Substitutions in a minibinder against a DUF952 domain protein

The surface covered by the binder joined a short helix of the target to neighbouring strands and loops, with nonpolar side chains set among charged ones. The target was a DUF952 domain-containing protein from Xanthomonadales, and the binder was a 94-residue minibinder. All structures and binding effects described here were computed, not measured.

Target sequence: MITSSGPRPAHIFHFADATQWAEQRLCGEYAPPGWEREGFIHCATAEQIPGVAQRHLQGRTNLLRLTLAAADLGDCLRYDWSEASGDWYPHVYSPIPVSAVCAAEIFLPEQGSVA

Starting binder sequence: GLTITVTATYEDGSQTILEFDKRKKKLEAKRRDSKGKVRDVSKEARKALKELGISEEELAKASLKEIMSAFLRILLKEFNSGIQKDFALRRTLN

Backbone model:
Amino acid sequence: MITSSGPRPAHIFHFADATQWAEQRLCGEYAPPGWEREGFIHCATAEQIPGVAQRHLQGRTNLLRLTLAAADLGDCLRYDWSEASGDWYPHVYSPIPVSAVCAAEIFLPEQGSVA
Amino acid sequence: GLTITVTATYEDGSQTILEFDKRKKKLEAKRRDSKGKVRDVSKEARKALKELGISEEELAKASLKEIMSAFLRILLKEFNSGIQKDFALRRTLN
């Protein structure tokens, strides 16, 4: 089968401000401020993280990488084509339920990895 | 006065708790192991803050975001054991 993205991974990732995450988790769901403007939350596959970090996260502090169980996002998880990147990126079309978050790890953008 | 408390919870259920009282200008820290036993680690946390080049006086003037960033750096520097499962933030007025 010929596809642009191959099989969907079991886990995807979102980069959250640690303060925002810590406050919102008490309410049972998380979305970054202003997500309503686009109507979805930006995520990345593991393979996409280095590029996302280099293009969008450099200089950012106070970051957590949230690991999300794709199965727990249901129909709200869609892969949308990015012309700029030439790839399909996972987007979540609702606030992320805290129950879908498997881990929240300190992220260092210059290394493209968790600490 | 304002007190900022962060609790990091690790995969094994253990925790590191950092607390900064802006009026007292005092950083305190505790470790709770997976069995719930608590140990004071304030000396280790204050050493980490000093090694990061941040005084408690400076932290007392800092924004919430800056205090949180310092806390994450302390956790990474001195208390980075295993995968961190969650973070909780509490703000207390006193």

The binder approached with its third helix, the following loop and its fifth strand. Each trial altered the template, meaning the best design so far, and was compared with it.

The first trial changed D to S at position 86 and A to R at position 88, both in the strand. Binder D86 had formed a hydrogen bond with target W21 and a salt bridge with target R25, while A88 had grazed target A22 and R25. The pair was predicted to hurt binding greatly, and no reliable pose emerged. Removing an acid and adding a base beside R25 may both have been costly.

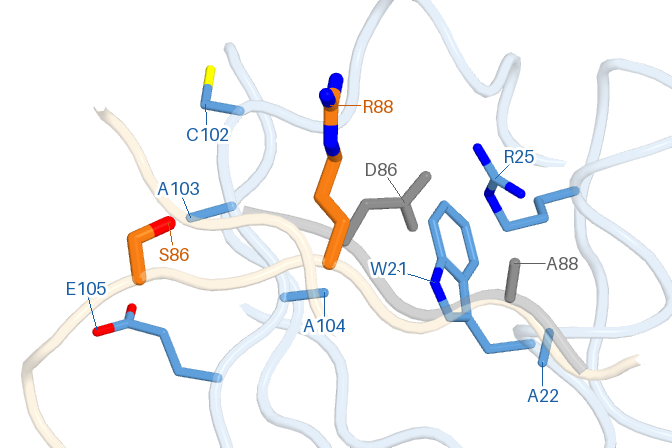
D to S at 86 and A to R at 88, overlaid on the earlier pose near target W21, A22 and R25, with old side chains gray, new ones orange and target residues blue. Throughout, dashed lines are the polar contacts of just the one model drawn; the text goes by what most predictions agree on, which may be fewer bonds.

The second trial changed Q to M at position 84, a loop residue that had rested against target I106. With this substitution, predicted binding went up. M84 kept that contact and gained a backbone-to-backbone hydrogen bond with target A104, although binder M68 and D86 lost some packing. A nonpolar side chain probably suited the isoleucine better and helped settle the loop. This variant became the template.

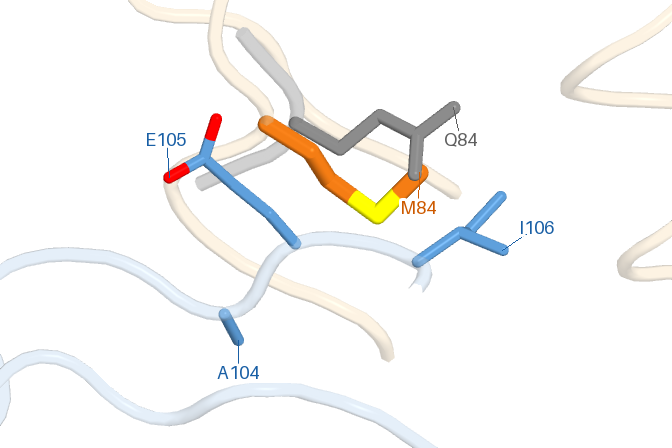
Q to M at 84, with target A104, E105 and I106.

Next came L to Q at position 72, where the helix had packed against target N62 and I106. Predicted affinity fell relative to the template. Q72 kept both contacts and hydrogen-bonded to the backbone of target L63, but binder M84 lost its bond to A104. The new bond may not have repaid the cost of burying a polar amide, and leucine stayed.

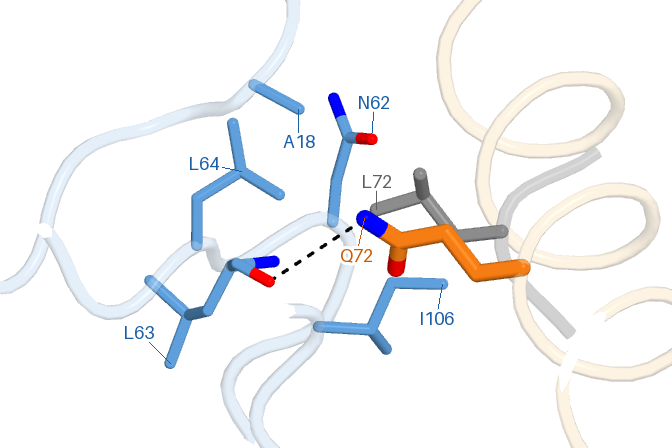
L to Q at 72, with target N62, L63 and I106.

The fourth trial combined L to W at position 76 with F to W at position 87. Binder L76 had touched target I106 and L108, and F87 had touched target A18 and L64. In the modelled complex, the variant bound far less favorably than the template and had no dependable pose. Either large ring could have crowded the interface, so the pair was dropped.

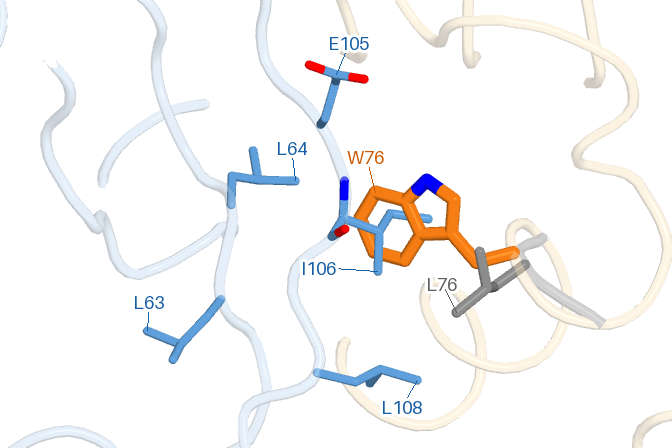
L to W at 76, overlaid on the earlier pose near target I106 and L108.

The fifth trial made F to W at position 87 alone, again replacing the ring beside target A18 and L64. The predicted interface was much less stable, and the binder could not be placed with confidence. This substitution was thus sufficient for a large loss, probably because tryptophan exceeded the available space. The template was unchanged.

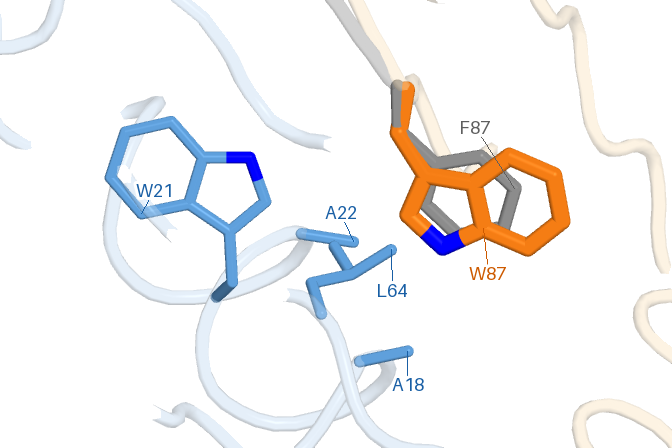
F to W at 87, with target A18, W21 and L64.

The sixth trial changed S to Y at position 81, a loop residue with no steady hold on the target. The variant was predicted to bind better and became the template. Y81 made no lasting target contact either, so the contacts did not explain the gain.

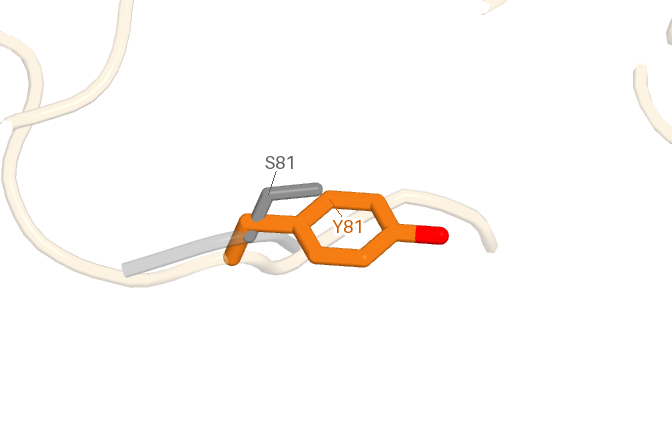
S to Y at 81, with no target residue near enough to draw.

The seventh trial paired L to M at position 72 with I to H at position 83. Binder L72 had packed against target A18, N62, L64 and I106, and I83 against target A103 and E105. Together they were predicted to hurt binding severely. M72 lost touch with L64, H83 only brushed the target, and binder M84 stopped packing on A104. Looser packing at either site could have been responsible, and neither substitution was kept.

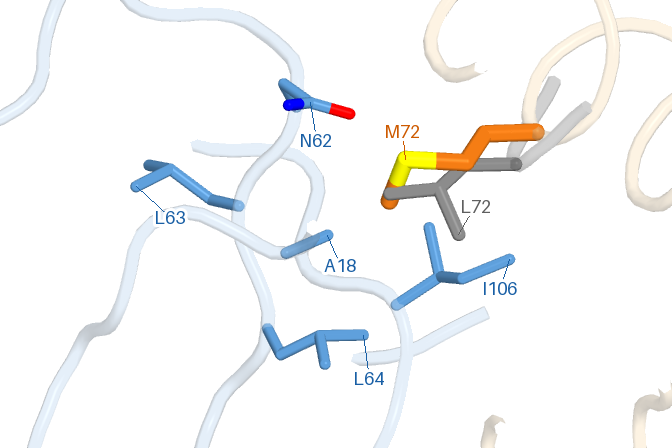
L to M at 72, with target A18, N62, L64 and I106.

The eighth trial changed D to S at position 33, in the binder's third strand, which had no steady target contact at that position. When it was applied, computed binding stayed about flat. S33 was likewise uninvolved in the interface, and the template stood.

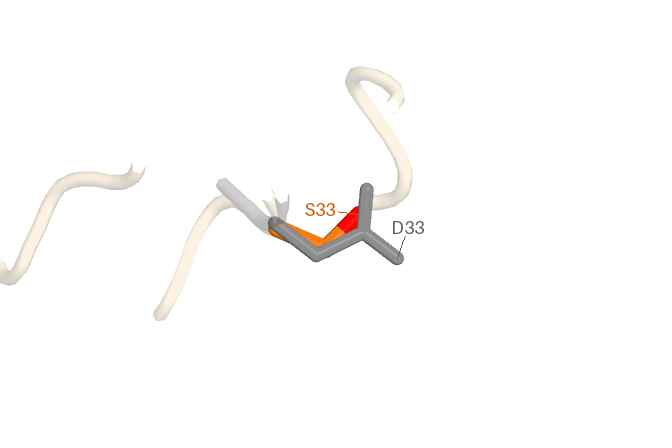
D to S at 33, with no target residue within drawing range.

The ninth trial changed K to D at position 65 and L to A at position 76. Binder K65 had formed a salt bridge with target D17 and touched target N62, while L76 had lain against target I106 and L108. Predicted affinity rose, and both substitutions were carried forward. D65 hydrogen-bonded to target T19, despite sitting near the like charge of D17, and A76 touched only I106. Binder F87 gained a backbone hydrogen bond to target W21, while M84 lost packing on A104. Shorter side chains may have let the helix seat differently, but neither could be credited alone.

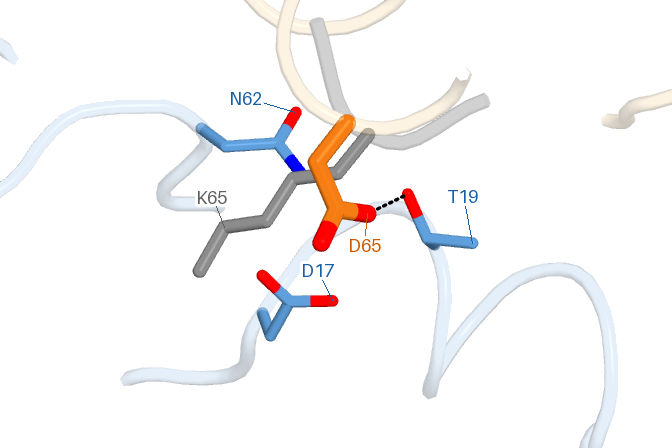
K to D at 65, with target D17, T19 and N62.

The tenth trial made M to E at position 68 and K to M at position 85. Binder M68 had lightly touched target A18, T19 and N62, and K85 had skimmed target C102, A103 and A104. The modelled variant bound far less favorably, with no trustworthy pose, and was set aside. An extra acid near target D17, or the loss of a hydrogen-bond donor at 85, might have been the cause.

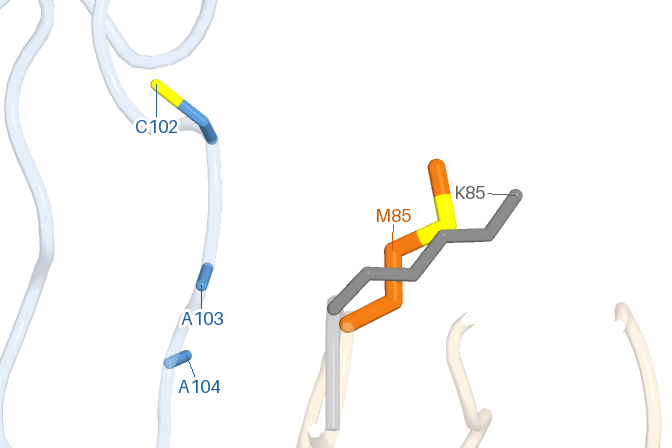
K to M at 85, overlaid on the earlier pose near target C102, A103 and A104.

The eleventh trial combined L to M at position 72 with A to L at position 76. Binder L72 had contacted target N62, L64 and I106, and A76 had contacted I106. The interface was predicted to be far less stable, so the template remained. L76 regained target L108, and M72 reached target A18 and L63 but again lost L64. Binder M84 also lost its packing on target E105. Methionine at 72 had now accompanied two large losses, which suggested a poorer fit than branched leucine, although it was never tested alone.

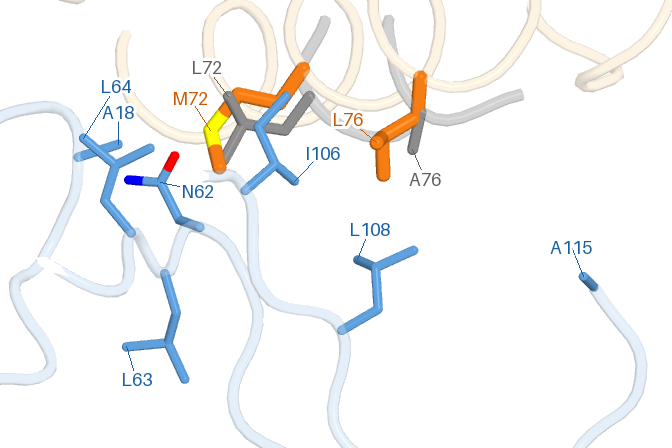
L to M at 72 and A to L at 76, with target N62, L64, I106 and L108.

The twelfth trial changed N to R at position 80 and F to L at position 87. Binder N80 had just reached target A115, while F87 had packed on target L64 and bonded through its backbone to target W21. The resulting interface was predicted to bind better, and the variant became the template. R80 packed against A115, and L87 preserved the phenylalanine's contacts. Binder D86 gained a hydrogen bond to W21 and M68 packed on target A18, though L72 lost L64. Longer reach at 80, less bulk at 87, or both may have helped.

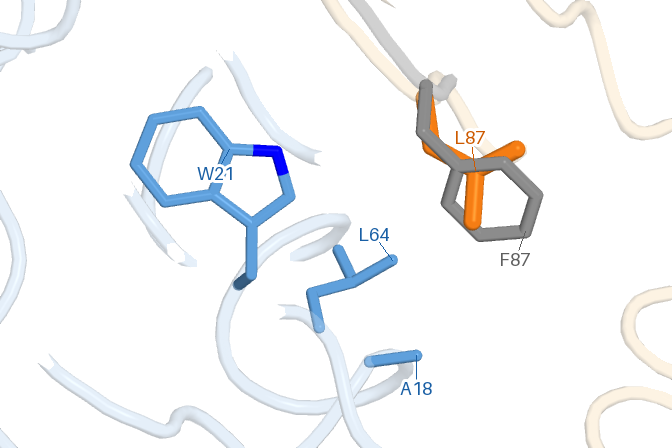
F to L at 87, with target A18, W21 and L64.

The thirteenth trial changed M to Y at position 84. The methionine had packed against target E105 and I106 and shared a backbone hydrogen bond with target A104. The substitution was predicted to hurt binding greatly and was not kept. Y84 retained those contacts, but binder D86 and L87 both lost their hydrogen bonds to target W21. The rigid ring may have displaced the adjoining strand.

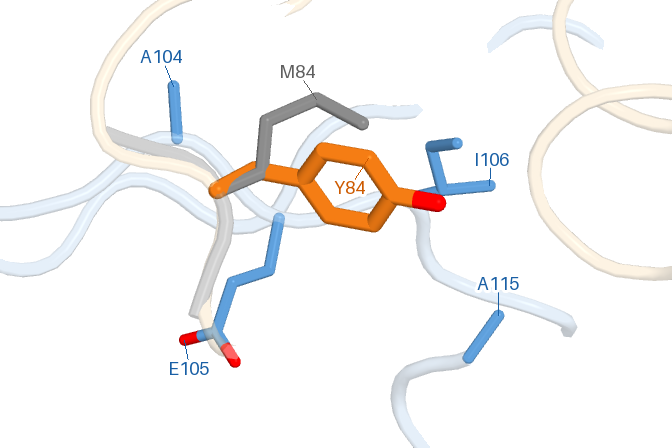
M to Y at 84, with target A104, E105 and I106.

The fourteenth trial made I to L at position 83 and D to P at position 86. Binder I83 had leaned on target E105, and D86 had engaged target W21 and R25. With both applied, predicted binding dropped steeply and no credible pose remained, so the template stayed. Proline removed the charge and may have distorted the strand, although a contribution from L83 could not be excluded.

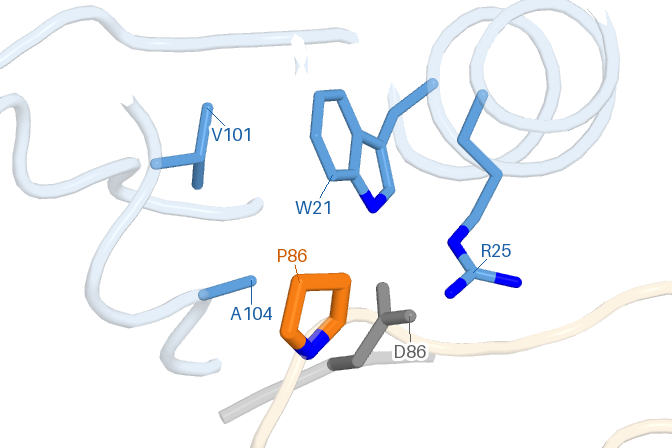
D to P at 86, overlaid on the earlier pose near target W21 and R25.

The fifteenth trial changed D to Y at position 65 and L to F at position 87. Binder D65 had bonded to target T19 near D17, and L87 had contacted target W21 and L64. Predicted affinity fell, and the pair was discarded. Y65 packed on target N62 but gave up the T19 bond. F87 kept the leucine's contacts, while binder D86 lost its bond to W21 and M68 lost target A18. Added bulk at either position may have loosened the fit against the target helix.

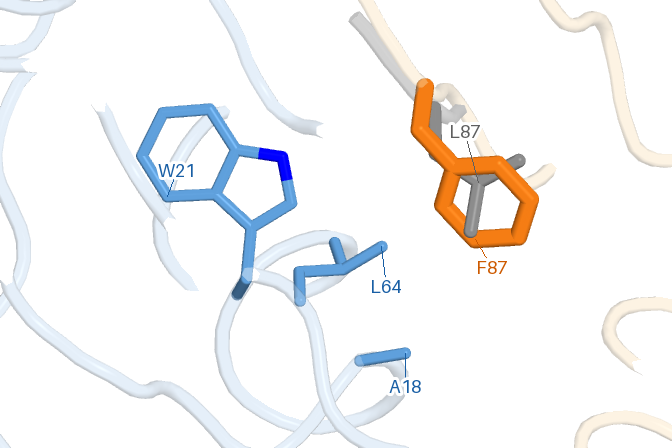
L to F at 87, with target A18, W21 and L64.

The sixteenth trial paired L to Y at position 72 with K to I at position 85. Binder L72 had packed against target A18, N62 and I106, and K85 had hydrogen-bonded to the backbone of target C102. In the model, the variant bound far less favorably and found no convincing pose, so it was not adopted. Tyrosine may have been too large, and isoleucine could not donate a side-chain hydrogen bond.

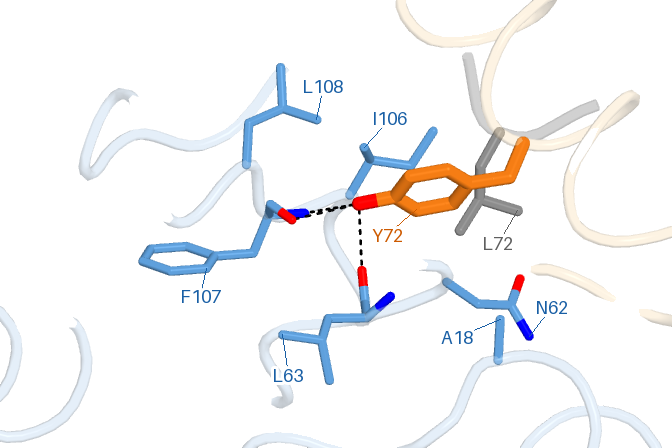
L to Y at 72, overlaid on the earlier pose near target A18, N62 and I106.

The best design was the one from the twelfth trial, carrying D65, A76, R80, Y81, M84 and L87. It was predicted to bind far better than the starting binder, with a confidently modelled interface.

Final binder sequence: GLTITVTATYEDGSQTILEFDKRKKKLEAKRRDSKGKVRDVSKEARKALKELGISEEELAKASLDEIMSAFLRILAKEFRYGIMKDLALRRTLN

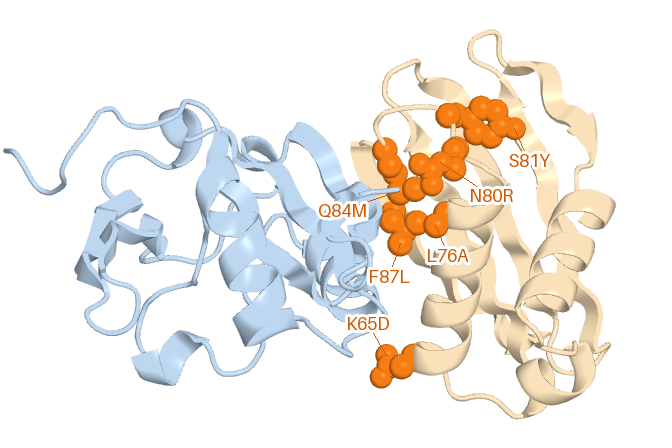
The final complex, with the target pale blue, the binder pale orange and side chains that differ from the start as orange spheres.

For this target, the predictions favored moderately sized nonpolar side chains at the centre of the interface. Binder L72 and M84, supported by L75 and A76, covered target I106, while binder L87 lay against target L64. Polar contacts completed the site: binder D86 with target W21 and R25, binder R91 with target E23, and binder K85 and the backbone of M84 with the target strand at C102 and A104. A short hydrogen-bonding residue at 65 and a long side chain at 80 were favored only as members of pairs, and the benefit of Y81 remained unexplained.

The predictions argued most directly against glutamine at 72, tyrosine at 84 and tryptophan at 87. Every variant that replaced L72, I83, K85 or D86 also fared worse, although nearly all of these carried a second substitution. The modelled interface favored a close fit that preserved the hydrogen bonds to target W21 over added bulk.